Interviewer: The target is an archaeal protein annotated as containing an alpha-galactosidase NEW3 domain. How does the starting minibinder sit on it?

Target: MGVLDGLLGKGEEAAAVPGLPFNISTSLRPVRLNARKESSLEVLVAVKNVTDSQIMVSVSAEVPPSLGFENLGITRIKEIRIGELPAKKEKTVSFSVSSSSQTPAGVYSILIVVSHHYRDYSHVQNYAKKTVEIRAV

Starting binder: NIPILSLPEQKAVARRARAISDRLLDARRKSTDPAERERLKEAWEDLFISFLLFRAAQGAIVLEELEADQ

Designer: Its second helix lies across the target's strands, with binder F48 against target S60, A61, E62, I77, L111 and V113. The first helix meets the loops at target P64, P65 and R76, and the third reaches target I77. All structures and binding outcomes here are computed rather than measured.

Interviewer: In the first trial, would the binder substitutions F48V and A57P hurt its grip?

Designer: No, they are predicted to improve it, giving a new working design. The pose shifts, and the smaller V48 keeps only target E62 and L111, while position 57 still grazes target S122. These contacts don't explain the gain.

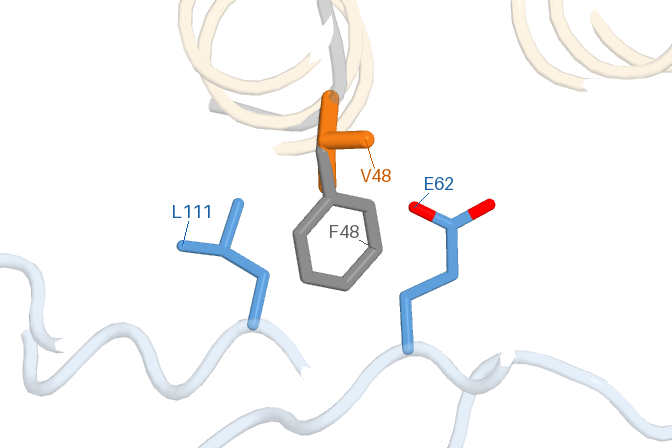
F48V near target E62 and L111, with the old side chain gray, the new one orange and target residues blue. Only one of the repeated predictions is pictured each time, with dashes for its possible hydrogen bonds; the text counts only contacts that most of the models share.

Interviewer: Would it bind better or worse after N1Y and V48K?

Designer: Far worse, by prediction, with no reliable placement on the target. Binder N1 has no regular contact, but V48 rests against target E62 and L111. Partly burying lysine's charge there may cost more than pairing with the glutamate could repay.

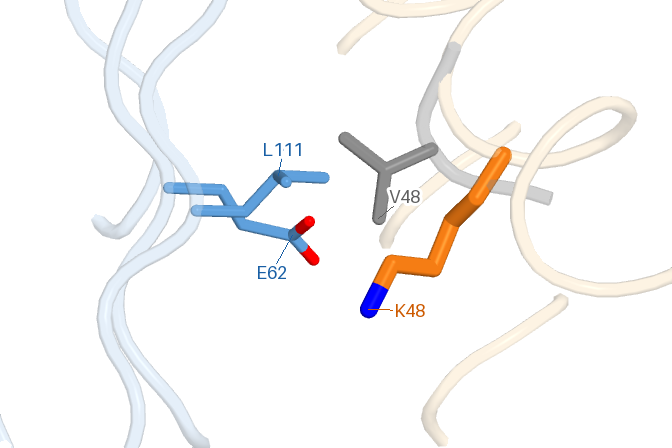
V48K near target E62 and L111.

Interviewer: What does D69N do to affinity?

Designer: It sharply reduces predicted affinity, leaving the pose uncertain. Binder D69 touches target I74, and asparagine keeps the size while removing the charge. That contact doesn't explain so large an effect.

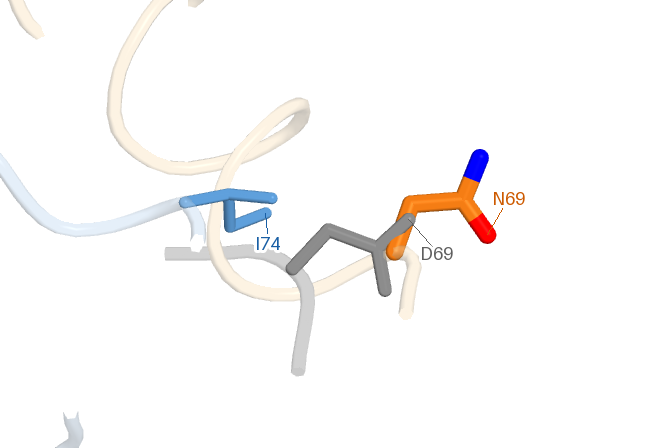
D69N near target I74, with the variant laid onto the earlier pose.

Interviewer: Would F51W, R55H, E64Q and E67K hurt binding?

Designer: Yes, the predicted loss is large, and no convincing complex forms. Binder F51 leans on target I77, which R55 and E67 also brush, while binder E64 has no lasting contact. A bigger ring might crowd I77, but the charge changes could matter too.

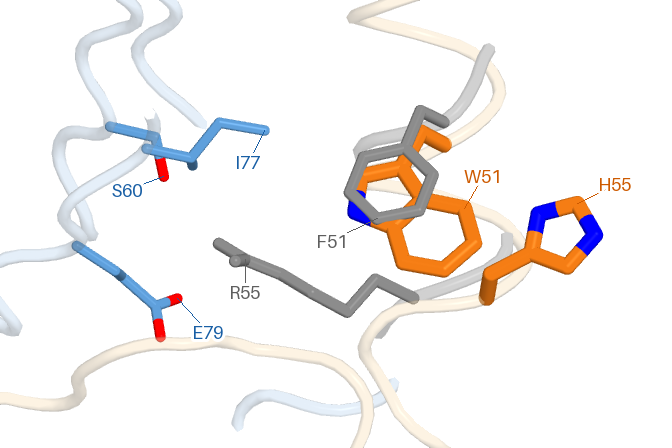
F51W and R55H near target S60, I77 and E79.

Interviewer: Better or worse with I2K, R28S, D46E and E67R?

Designer: Much worse, apparently, as the prediction finds no dependable pose. Serine is probably too short to keep binder R28's hydrogen bond to target S109, and E67R reverses a charge beside target T75 and I77. Binder I2 and D46 have no regular contacts. No single substitution can be blamed.

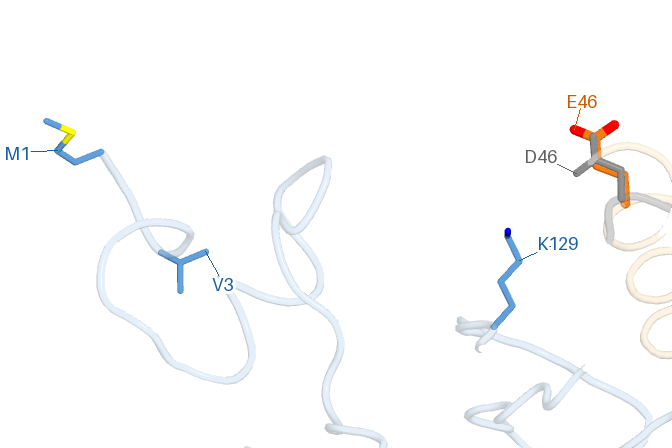
D46E near target M1, V3 and K129.

Interviewer: How does A17K affect affinity?

Designer: It raises predicted affinity and joins the working design. Where alanine made no stable contact, lysine forms a salt bridge with target E62. That seems to outweigh losing binder S21's hydrogen bond to E62 and the contacts of binder D22 and K41 with target P65 and T131.

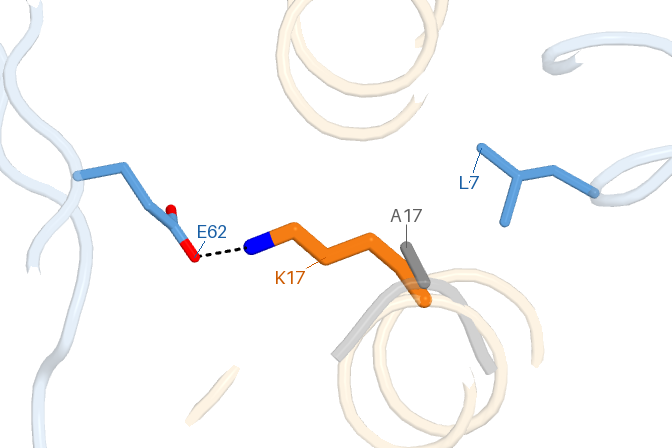
A17K near target L7 and E62.

Interviewer: Would R18K, E45K, I49F and S50N weaken the grip?

Designer: Yes, severely in the prediction, with no credible pose. Binder E45 pairs with target K129 and hydrogen-bonds to T131, so lysine there would plausibly be repelled. The set also alters binder R18, bonded to target I74's backbone, and I49, against target Y127 and K129. Binder S50 has no regular partner.

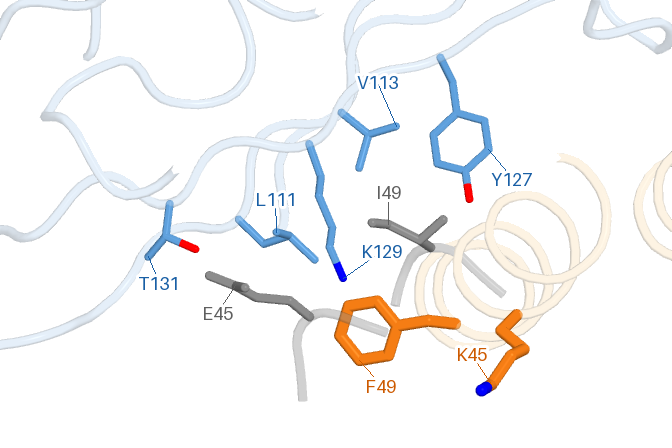
I49F and E45K near target L111, V113, Y127, K129 and T131.

Interviewer: Is binding better or worse after V13W, V48H, S50V and L52T?

Designer: It is predicted to be far worse, and the placement becomes unreliable. Binder V48 and L52 cover target L111 and V113, so more polar replacements may suit that hydrophobic patch poorly. Binder V13 and S50 make no consistent contact.

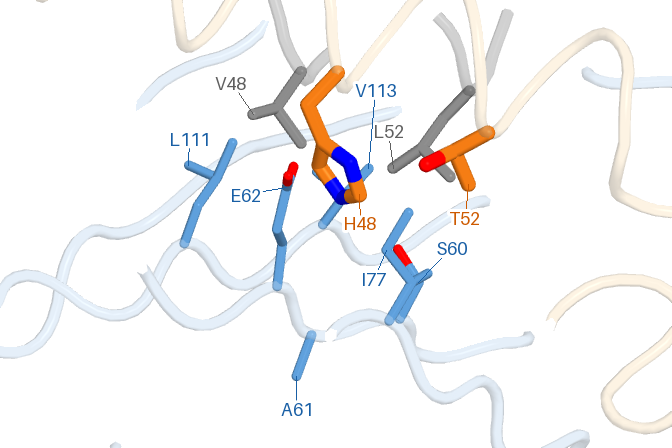
V48H and L52T near target S60, E62, L111 and V113.

Interviewer: What do I49M and F54L do?

Designer: They greatly reduce expected affinity, and no clear pose emerges. Binder I49 lies against target Y127 and K129, while F54 has no regular contact. Flexible methionine might fit less snugly, but the contacts don't account for such a drop.

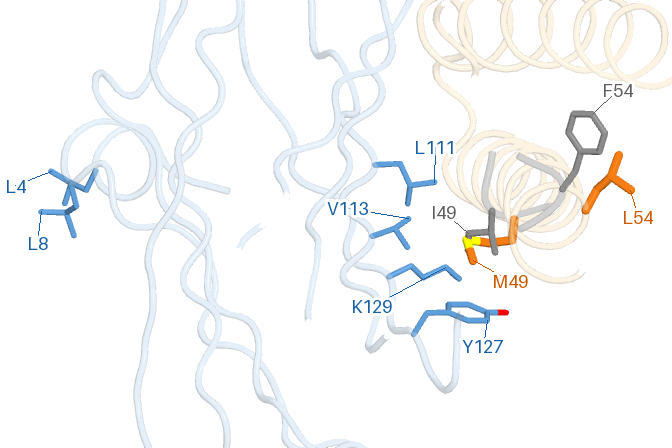
I49M and F54L near target L4, L8, Y127 and K129.

Interviewer: Would L25A and E67R hurt?

Designer: No, predicted binding holds about steady, so the working design stays. In a shifted pose, binder A25 keeps target P65 but loses P64, and R67 gives up a hydrogen bond to target R76's backbone, only skimming I74. Binder R28 now bonds to target S109 and binder R55 pairs with target E79, perhaps compensating.

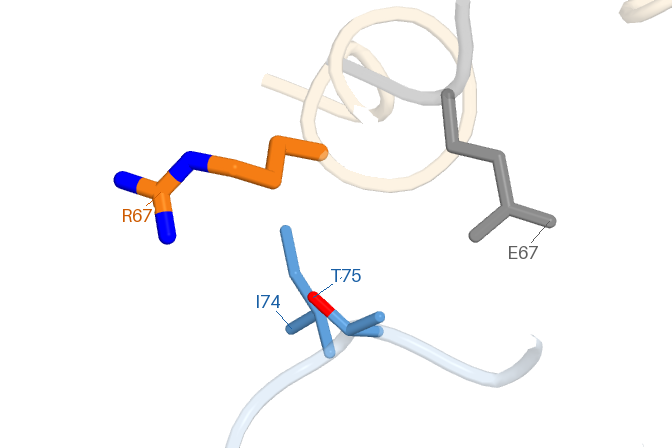
E67R near target I74 and T75, with the old binder laid onto the new pose.

Interviewer: Better or worse after I2S, W44R, S50A and A56E?

Designer: Far worse, with no trustworthy complex predicted. Binder W44 covers target S109, I110 and L111, and A56 sits against target S122. Both become charged, which may disturb those contacts in this setting. Binder I2 and S50 have no lasting partners.

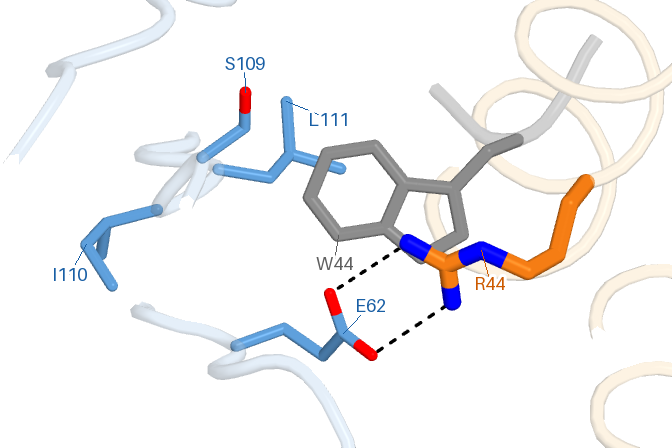
W44R near target E62, S109, I110 and L111.

Interviewer: What do L25F and A56V do to affinity?

Designer: They raise it in the prediction, and both carry forward. Binder F25 keeps target P64 and P65 and adds Y108; aromatic rings often sit well against proline. Binder V56 reaches target V124 as well as S122. Binder R55 also gains polar bonds to target S60 and E79, while L52 leaves S60. Neither substitution can take sole credit.

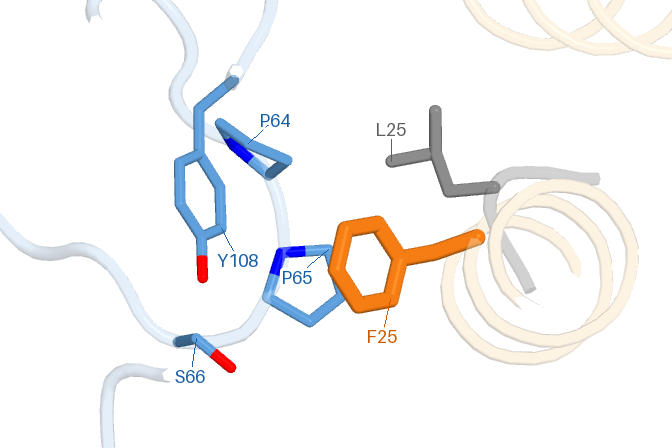
L25F near target P64, P65, S66 and Y108.

Interviewer: Would W44R and V48F hurt the grip?

Designer: Yes, they are predicted to weaken it. Binder R44 trades tryptophan's broad contact for a salt bridge with target E62, while F48 spreads over the strands again. The pose shifts, binder F25 loses target Y108, and binder R55 loses target S60 and approaches the like-charged target R81. Those costs may outweigh the gains.

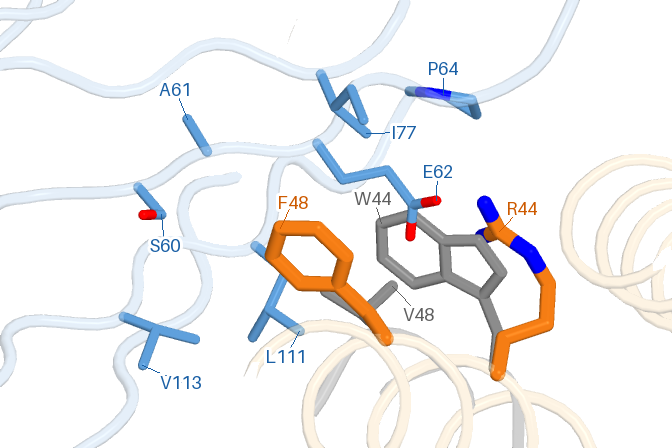
V48F and W44R near target S60, E62, I77, L111 and V113.

Interviewer: Better or worse with S31T and W44R?

Designer: Much worse by prediction, without a well-defined pose. Binder S31 has no regular contact. Removing W44's ring from target E62 and S109 through L111, with only a small valine at binder position 48, may leave too little hydrophobic cover.

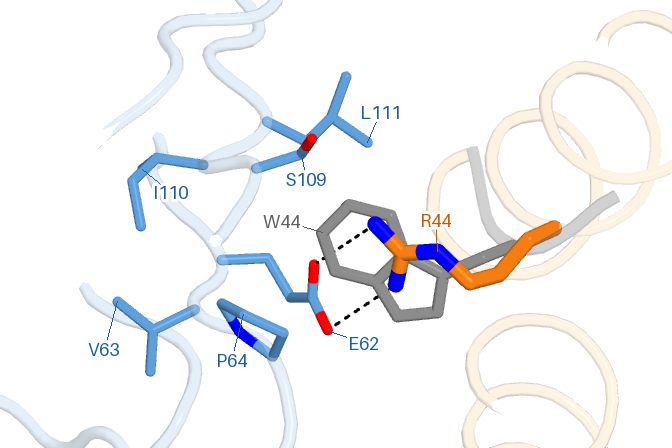
W44R near target E62, S109, I110 and L111.

Interviewer: What happens with F25L, S50A, V56A and A60G?

Designer: Predicted affinity stays about level, and none is kept. Binder L25 loses target Y108, and A56 gives up target V124 but gains a backbone hydrogen bond to S122. Binder A50 picks up target V3 and L4, while binder position 60 still has no partner. The exchanges seem to cancel.

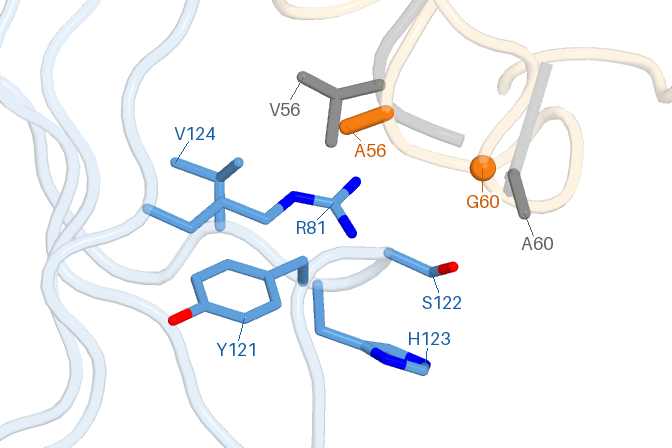
V56A and A60G near target R81, S122 and V124.

Interviewer: Would L47I and E64R weaken binding?

Designer: Yes, greatly, and the prediction cannot place the binder reliably. Neither binder residue has a regular target contact, so the contacts offer no explanation. Isoleucine's lower helix preference or the charge reversal might contribute.

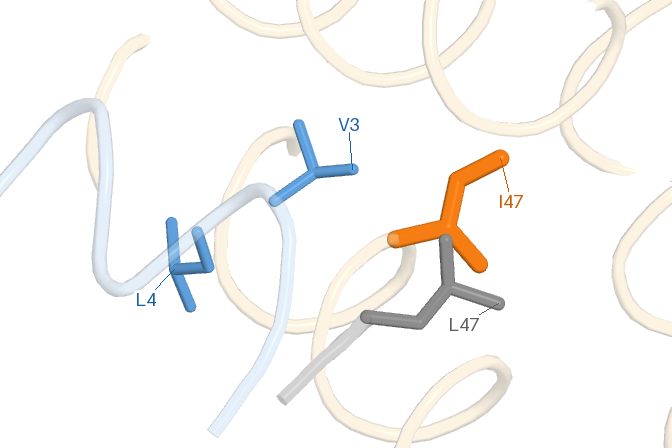
L47I near target V3 and L4.

Interviewer: Better or worse after R18E and Q70K?

Designer: Far worse, the prediction says. Binder R18 lies against target R76 despite their like charges and hydrogen-bonds to target I74's backbone. Glutamate cannot donate that bond and only grazes R76, while binder K70 loses a faint contact with I74. The pose shifts, and binder R55 loses target S60 and E79. Arginine's reach and hydrogen bonding may matter more here than opposite charge.

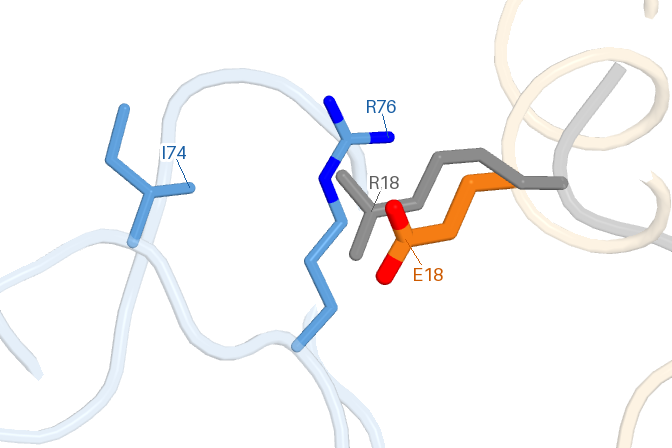
R18E near target I74 and R76.

Interviewer: What do W44R, V48F, V56A and V62K do to affinity?

Designer: They raise predicted affinity, and all carry forward. In a shifted pose, binder R44 swaps tryptophan's packing for a salt bridge with target E62, and F48 covers more of the strands than valine. Binder A56 gains a backbone hydrogen bond to target S122, L53 takes over target V124, and K62 makes no regular contact. W44R and V48F fared worse as a pair, so V56A, V62K or both make the difference. Perhaps alanine lets the helix settle more comfortably.

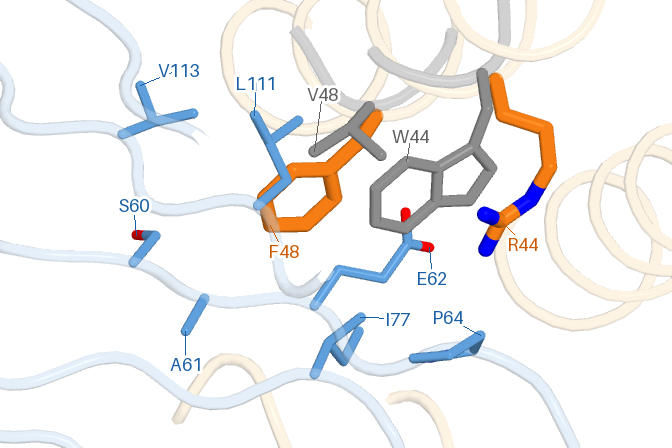
V48F and W44R near target S60, E62, I77, L111 and V113.

Interviewer: Which design is best overall?

Designer: That one, with a confidently modelled interface and far better predicted binding than the start. It carries A17K, L25F, W44R, A57P and V62K, with F48 and A56 restored.

Final binder: NIPILSLPEQKAVARRKRAISDRLFDARRKSTDPAERERLKEAREDLFISFLLFRAPQGAIKLEELEADQ

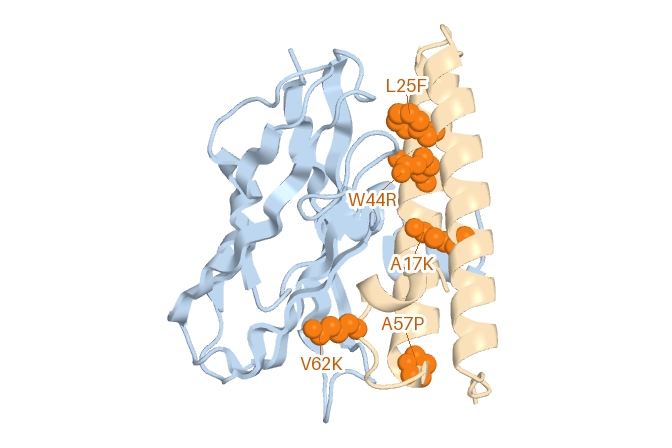
The final complex, with the target pale blue, the binder pale orange and side chains differing from the start as orange spheres.

Interviewer: What does this target want from a binder?

Designer: The predictions favor a hydrophobic center, with binder F48 and L52 over target L111 and V113, flanked by binder I49 on target Y127 and L53 on target V124. Binder F25 suits the target's prolines, though smaller residues are tolerated in some combinations.

Around that center, they favor positive side chains facing target E62, most clearly binder K17. Binder R44 helps form the best interface, but is favored only in the design that also has F48, A56 and K62. Binder E45 complements target K129, R18 bonds to target I74's backbone, and D22 pairs with target R76. On the third helix, binder L63, E64 and E67 hold target T75 through E79.

The predictions argue against lysine or histidine at binder position 48, reversing the charge at 18 or 45, and glutamate at 56, although each was tried only alongside other substitutions. Even mild changes at the edges deserve caution, since D69N alone brings a large predicted loss.